# Minibinder design review: DEBR0S1_16380g1_1 from Brettanomyces

Target sequence: MSGRQDLQTQYNTYQQQIQDLSEKLVQIDSDLHEHEVVVATLRNLPENRRCWRMVDSCLVEMSCKDAVAALSSAITGMKKSTKRMSDEVGKKREEFTQWKQKNNVRIVRAE

Starting binder: MTEKELIRKALRVKRAFQSVLNIVPGPSKDENATLEEVMEFVDEAQKKVDEKHEELVAKLKAGELSDEELEKEIEEFREKMRKKLLSGN

Backbone model:
């Protein structure tokens, strides 16, 4: 019975899942950084200054105060998502390590 | 670089650049600006984003950017666009 093909498929699946989660984490961290820089700038402006937020290719006018609130809420959500994704990456890596040990997997490099 | 890897990096650049366009705030340089004038300002910013995205994708395809150079290019361009968009100029 050829279990090697099943193991290779599982190996590739683990690698792809970990890579996908890690890339999403990088993307959220990048967005988080941008939001933090913008909020810091907006906090120095009068609360009643006009701002426009891009929502689904539409500009929505709001006060600077409301923009800060919206961005701060988004920052909080992104921090929670970052924490959850970081934990999930860690769990997936641990699963992968245990899976490799259980199956005595030696990696065959695919061309 | 594989085609799949190129597509991933191109999408990452696109998302990083689109995040700069989420807020077009001001100091309100022109308190009388209409929504249409603000949209034109954003549309011109979008053109610059698209051009820079194409430039970076071409360099990635040619193997002319390391990952560190790509990150530096992304941050420098975002800073330039952020400065333009936040100032209302």
């Amino acid at each position: 019975m050829s279990g090697r093909q099943d193991l290779q498929t599982q190996y590739n699946t683990y690698q792809q899942q970990i890579q996908d989660l890690s890339e999403k984490l990088v993307q959220i961290d990048s967005d988080l950084h941008e939001h933090e820089v913008v909020v810091a700038t907006l906090r120095n402006l009068p609360e009643n200054r006009r701002c426009w937020r891009m929502v689904d290719s539409c500009l929505v006018e709001m006060s600077c105060k409301d923009a800060v609130a919206a961005l701060s809420s988004a920052i909080t959500g992104m921090k929670k998502s970052t924490k959850r994704m970081s934990d999930e990456v860690g769990k997936k890596r641990e699963e992968f390590t245990q899976w490799k040990q259980k199956n005595n997997v030696r990696i065959v490099r695919a061309e | 670089m594989t085609e799949k890897e190129l597509i991933r990096k191109a999408l990452r650049v696109k998302r990083a650049f689109q995040s700069v366009l989420n807020i077009v705030p001001g100091p309100s340089k022109d308190e009388n600006a209409t929504l249409e004038e603000v949209m034109e300002f954003v549309d011109e910013a979008q053109k610059k984003v698209d051009e820079k995205h194409e430039e970076l994708v071409a360099k990635l395809k040619a193997g002319e950017l390391s990952d560190e150079e790509l990150e530096k290019e992304i941050e420098e361009f975002r800073e330039k666009m952020r400065k333009k968009l936040l100032s209302g100029n």

The site combined a helical face of the target, including E23, S30, E34, V38 and L42, with strands carrying R50, C51, W52, M54 and L59. The 89-residue binder met the helical face with its first and third helices and its tail, and the strands with a long loop and its second helix.

All structures here, and all gains, losses and ties, were computed rather than measured. Each round placed its swaps on the running best, initially the starting binder.

## Round 1: P to I at position 25, R to A at position 78

If these swaps were made, binding would probably be about the same, so neither was kept. In the binder's loop, I25 traded proline's packing against target L42 and C51 for a backbone hydrogen bond with target W52. In the third helix, A78 gave up a hydrogen bond to target S30 and a salt bridge to target E34. A gain and a loss may have cancelled.

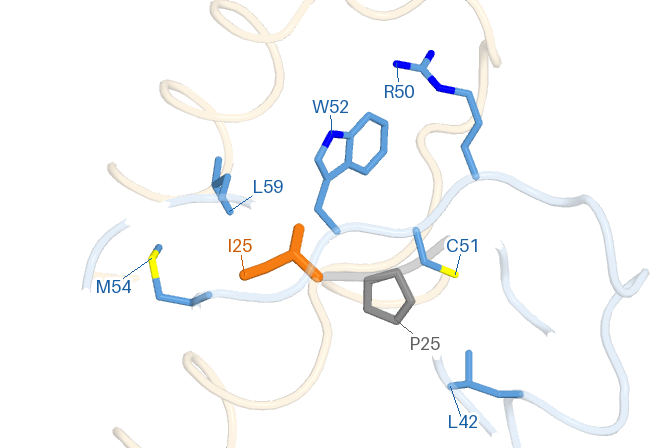
P to I at position 25 near target L42, C51 and W52, with the old side chain gray, the new one orange and target residues blue. Dashes in these pictures mark polar contacts in a single prediction; some don't hold up in repeat predictions, and the text doesn't count them.

## Round 2: P to I at position 25, L to K at position 35, L to I at position 86

Per the model, this trio probably boosted affinity, and it became the running best. Binder I25 packed against target W52 and bonded to its backbone. In the second helix, K35 retained leucine's contact with target L59, reached W52 and hydrogen-bonded to the L59 backbone. Lysine can do both jobs because its charged tip sits on a long hydrocarbon stem. In the tail, I86 still rested on target V38 and T41. No single swap could be credited.

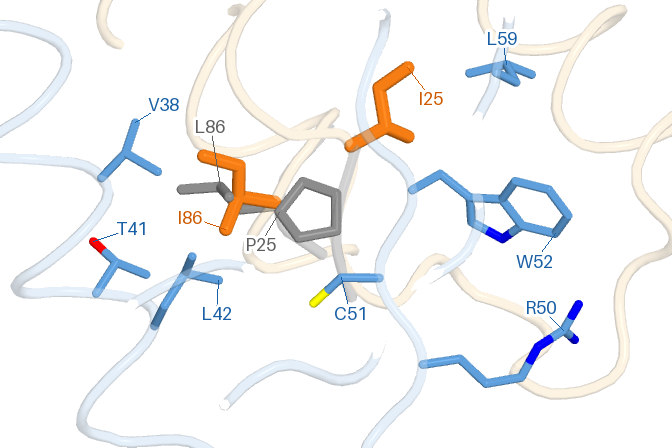
P to I at position 25 and L to I at position 86, with target V38, T41, L42 and W52.

## Round 3: A to S at position 33, E to D at position 75

Predicted binding held steady, and the running best stayed. Binder position 33 bonded to target R50 through its backbone, which serine did as readily as alanine. The shorter D75 lost only a glancing contact with target H33.

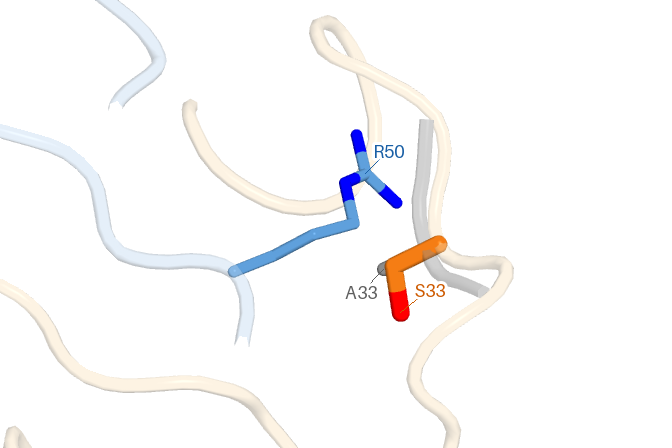
A to S at position 33 beside target R50.

## Round 4: V to A at position 20, N to E at position 32, R to Q at position 78

On a quick computational pass, these swaps seemed to hurt binding and were dropped. Binder A20, in the first helix, barely reached target E34, where valine had packed. Neutral Q78 lost arginine's links to target S30 and E34, while E32 stayed at the fringe of target R50. Loosening the hold on E34 from both helices was a plausible cause.

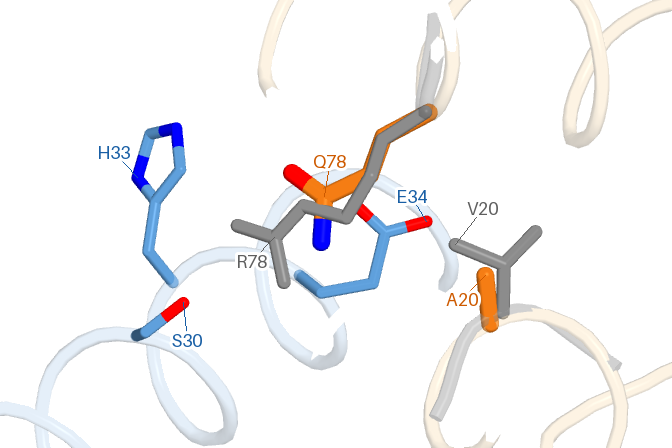
R to Q at position 78 and V to A at position 20, with target S30, H33 and E34.

## Round 5: V to A at position 20, I to H at position 23, R to N at position 82

The predicted affinity of this set trailed the running best by a wide margin. Binder H23 gained a hydrogen bond to target H35 but abandoned isoleucine's packing on target V38 and L71. Binder N82 reduced a salt bridge with target E34 to a hydrogen bond, and A20 again withdrew from E34. The new polar bonds apparently could not replace hydrophobic burial and charge pairing.

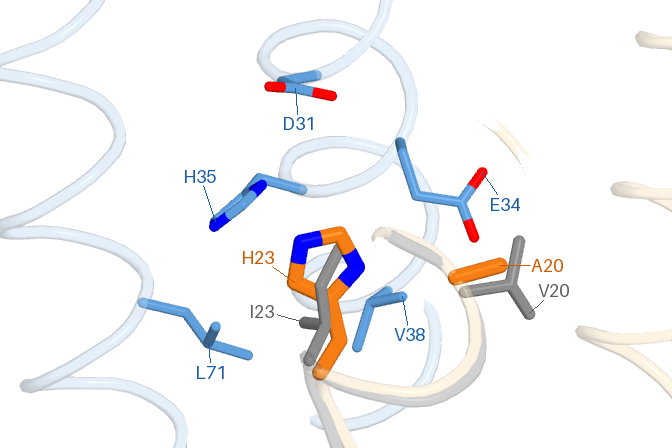
I to H at position 23 and V to A at position 20, with target E34, H35, V38 and L71.

## Round 6: A to F at position 33, V to I at position 42

With these swaps, binding would probably be essentially untouched, and neither was carried forward. Binder F33 made the same backbone bond to target R50, with no added contact from its ring. In the second helix, I42 packed on target M54 and L59, which valine had only grazed, but binder K35 lost its bond to the L59 backbone.

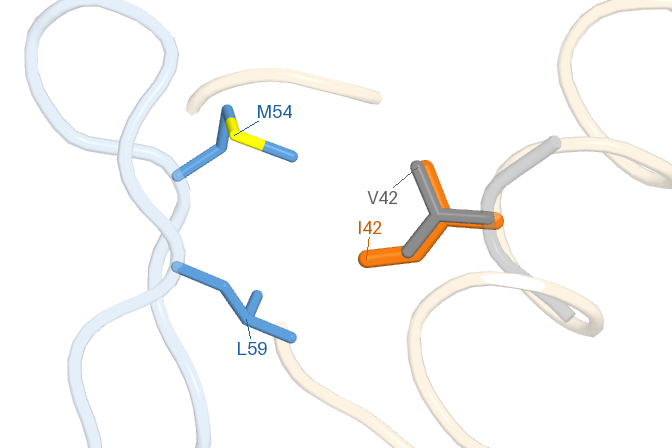
V to I at position 42 beside target M54 and L59.

## Round 7: G to Y at position 26, K to E at position 35

The model suggested that this pair lowered affinity, so it was discarded. In the binder's loop, Y26 gained a backbone bond with target W52. Binder E35 still touched W52 but lost both packing and hydrogen bonding with target L59. Glutamate is shorter than lysine and cannot donate a hydrogen bond to a backbone carbonyl, which may have mattered.

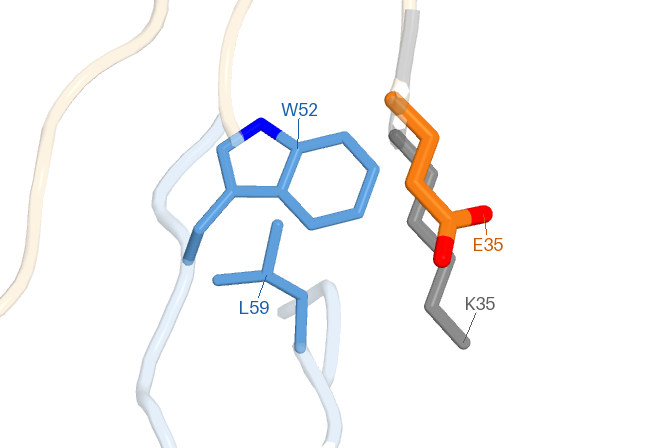
K to E at position 35 beside target W52 and L59.

## Round 8: I to F at position 25, R to E at position 78

Computed binding deteriorated versus the running best. Binder F25 preserved the contacts with target W52 and added packing on target M54. Binder E78, however, put a negative charge beside target E34 where a salt bridge had been, making repulsion the likelier explanation.

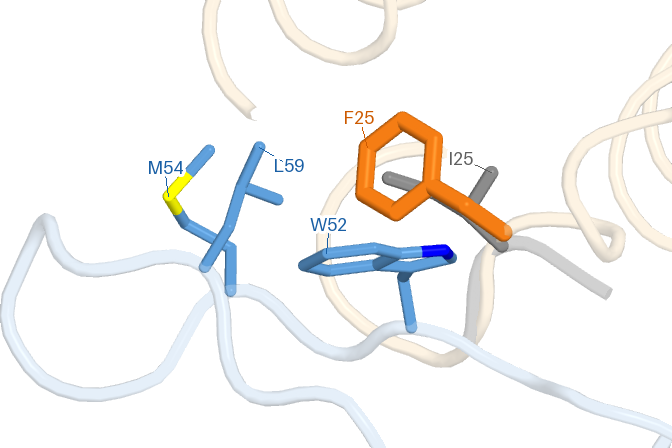
I to F at position 25 with target W52, M54 and L59.

## Round 9: I to W at position 25, R to E at position 78

This pair also seemed to hurt modelled binding and was not kept. Binder W25 merely reproduced isoleucine's contacts with target W52, while E78 again faced target E34. The shared charge reversal was the natural suspect, though neither aromatic was tested without it.

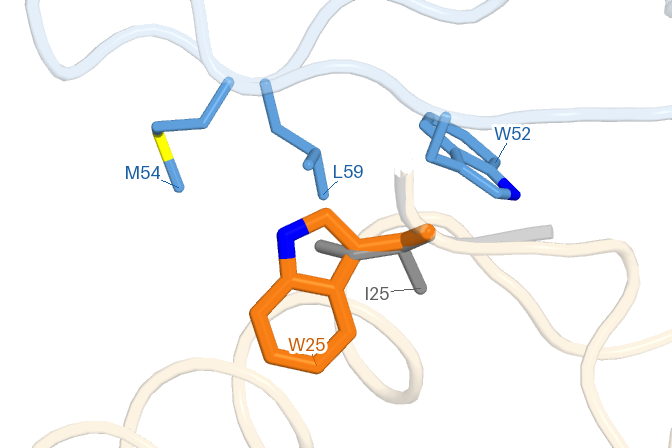
I to W at position 25 with target W52, M54 and L59.

## Round 10: V to R at position 20, K to L at position 35

The expected affinity fell far short of the running best. Binder R20 gained a salt bridge with target E34, but L35 lost lysine's contacts with target L59, and binder V24 slipped off target L42. A bulky arginine may have displaced the neighbouring loop, although the contacts did not fully explain so large a drop.

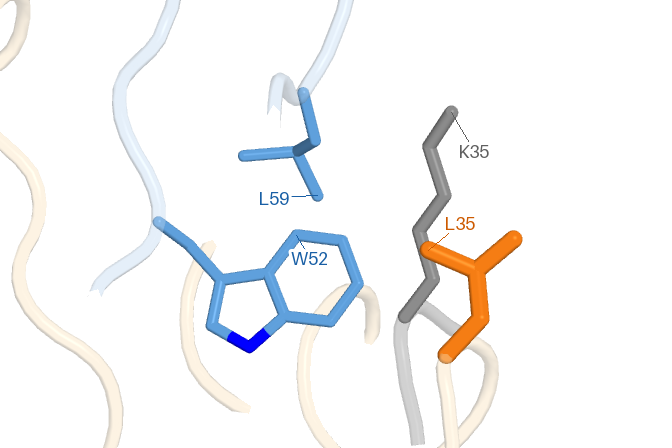
K to L at position 35 beside target W52 and L59.

## Round 11: L to I at position 21, V to H at position 24

Were these loop swaps made, binding would probably be compromised, so the running best stood. Binder V24 had nestled among target V38, L42, C51 and L71. Histidine turned toward target E34 and V37, retaining only V38 from that cluster, and binder I23 also lost L71. Position 21 had little contact to lose, so the disturbed hydrophobic patch seemed the better explanation.

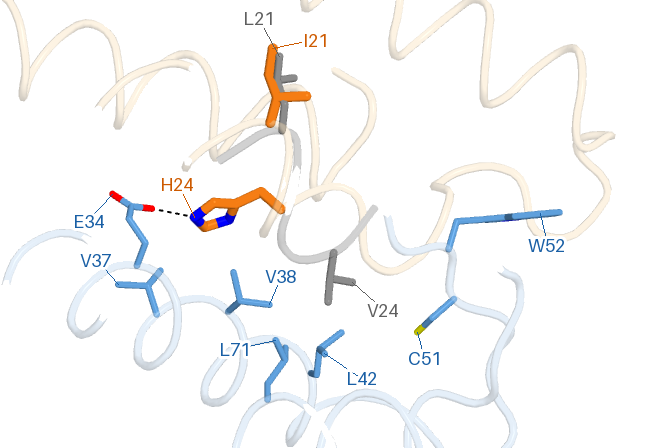
V to H at position 24 and L to I at position 21, with target E34, V37, V38, L42, C51 and L71.

## Round 12: S to G at position 19, P to I at position 27, E to D at position 31

According to the model, these swaps probably lowered affinity, and none was retained. Binder G19 had no hydroxyl to bond with target D31, and I27 lost proline's packing on target L45 and R49. The shorter binder D31 kept its backbone bond to target R50 but lost the salt bridge with R49. Any of these losses could have contributed.

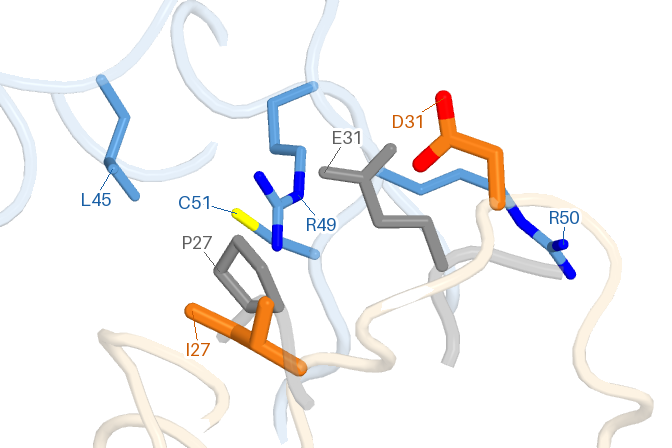
E to D at position 31 and P to I at position 27, with target L45, R49 and R50.

## Round 13: N to M at position 22, G to P at position 26

Predicted binding improved, making this the running best. Binder N22 had only brushed target M54. Methionine bonded to the M54 backbone and laid its flexible, nonpolar side chain against target E34, H35, V38 and L71. Binder I23 shifted from E34 and H35 toward target L42 and R53, and binder V20 eased off E34. Binder P26 made little contact but may have stiffened the loop, so the gain belonged to the pair.

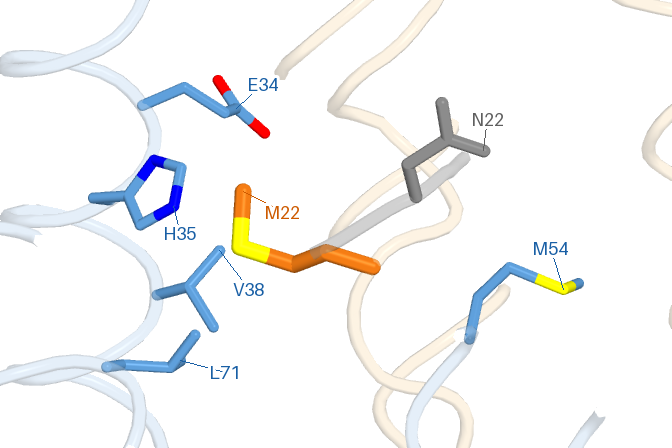
N to M at position 22 with target E34, H35, V38, M54 and L71.

## Round 14: R to K at position 8, R to K at position 78, N to A at position 89

At a glance, these swaps seemed binding-neutral in the model and were not adopted. Binder K8 and K78 preserved the salt bridges to target E23 and E34, respectively. Hydrogen bonds to target S30 and, from the binder's last residue, to target R49 disappeared, suggesting that charge pairing mattered more than those bonds.

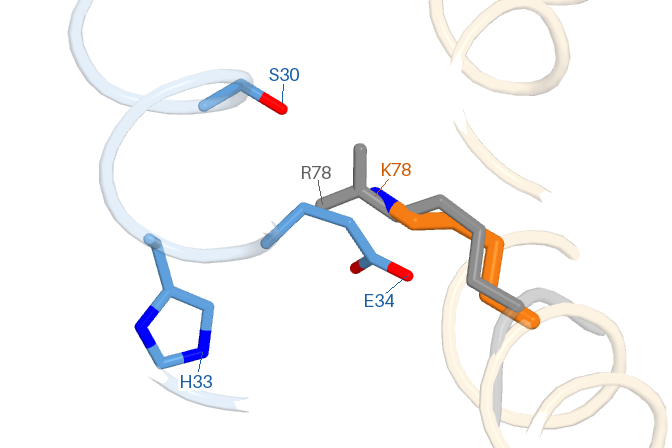
R to K at position 78 with target S30, H33 and E34.

## Round 15: V to E at position 20, I to V at position 23

The computed affinity trailed that of the running best. Binder E20 brought a like charge close to target E34. The smaller V23 stayed on target V38, L42 and L71, exchanging R53 for C51. With that packing largely intact, repulsion looked the more likely cause.

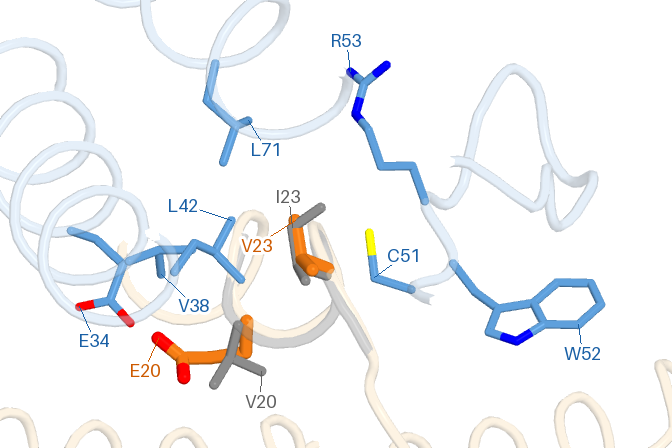
I to V at position 23 and V to E at position 20, with target E34, V38, L42, C51, R53 and L71.

## Round 16: R to L at position 78, I to F at position 86

These swaps would probably weaken binding and were set aside. Binder F86 covered target T41 as well as V38, but L78 could neither pair with target E34 nor hydrogen-bond to target S30. Binder N89 also lost its bond to target R49. The extra packing apparently did not compensate.

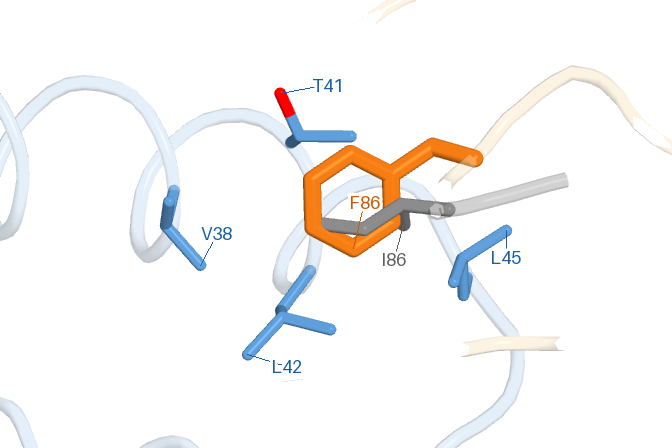
I to F at position 86 with target V38, T41, L42 and L45.

## Round 17: I to V at position 25, G to Q at position 88

The model indicated a probable rise in affinity, and this pair became the running best. Binder I25 had by now settled against target R49 and C51, and valine kept both while adding target L45. Neighbouring binder P26 gained a backbone bond to R49 and packing on target W52. In the tail, Q88 only skimmed the target. The smaller valine may have let the loop seat more closely, though it was not tested alone.

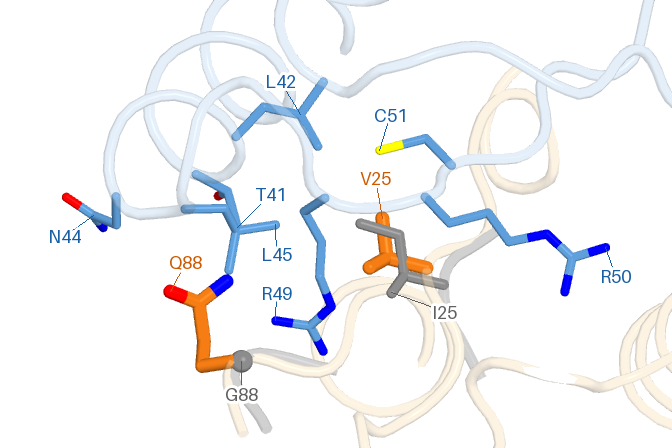
I to V at position 25 and G to Q at position 88, with target T41, N44, L45, R49 and C51.

## Round 18: I to N at position 23, R to Y at position 82

Modelled binding deteriorated sharply, and both swaps were rejected. Polar binder N23 gave up packing on target V38, L42, R53 and L71, and binder M22 lost much of its own. Binder Y82 hydrogen-bonded to target E34 but supplied no charge. As in round 5, hydrophobic packing and a salt bridge went together, so their costs could not be separated.

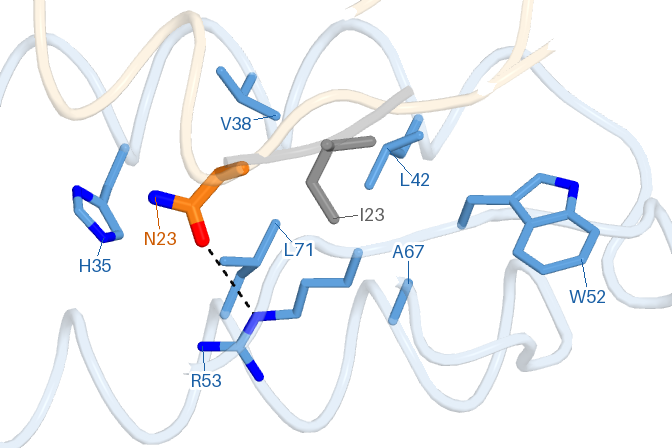
I to N at position 23 with target H35, V38, L42, R53 and L71.

## What the target wants from a binder

The overall best design came from round 17: MTEKELIRKALRVKRAFQSVLMIVVPPSKDENATKEEVMEFVDEAQKKVDEKHEELVAKLKAGELSDEELEKEIEEFREKMRKKLISQN

It differed from the start at binder M22, V25, P26, K35, I86 and Q88. Its predicted binding was far better, and its interface was modelled with confidence.

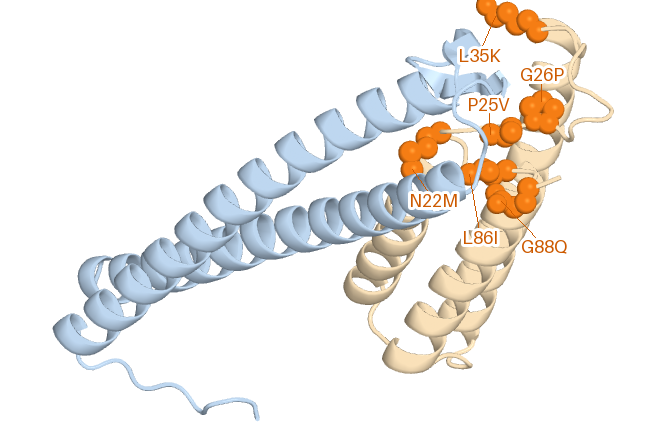
The whole final complex, with the target pale blue, the binder pale orange and side chains that differ from the start as orange spheres.

The predictions favored a nonpolar binder loop, with M22 and I23 covering the patch around target V38, L42 and L71, and compact V25 against target L45, R49 and C51. Backbone bonds from binder positions 22, 24, 26, 31 and 33 fastened that loop along target R49 to M54, with position 33 tolerating varied side chains. Binder K35, V38, M39 and V42 covered target L59 and the nearby strand surface, where lysine's reach appeared useful, and binder I86 lay on target V38 and T41.

The predictions also favored positive charge at binder positions 78 and 82, facing target E34, although one design with alanine at 78 held level. They disfavored acids at binder positions 20 and 78, polar replacements at 23 and 24, and giving up V20 or K35. Because swaps always came in groups, these preferences remained inferences.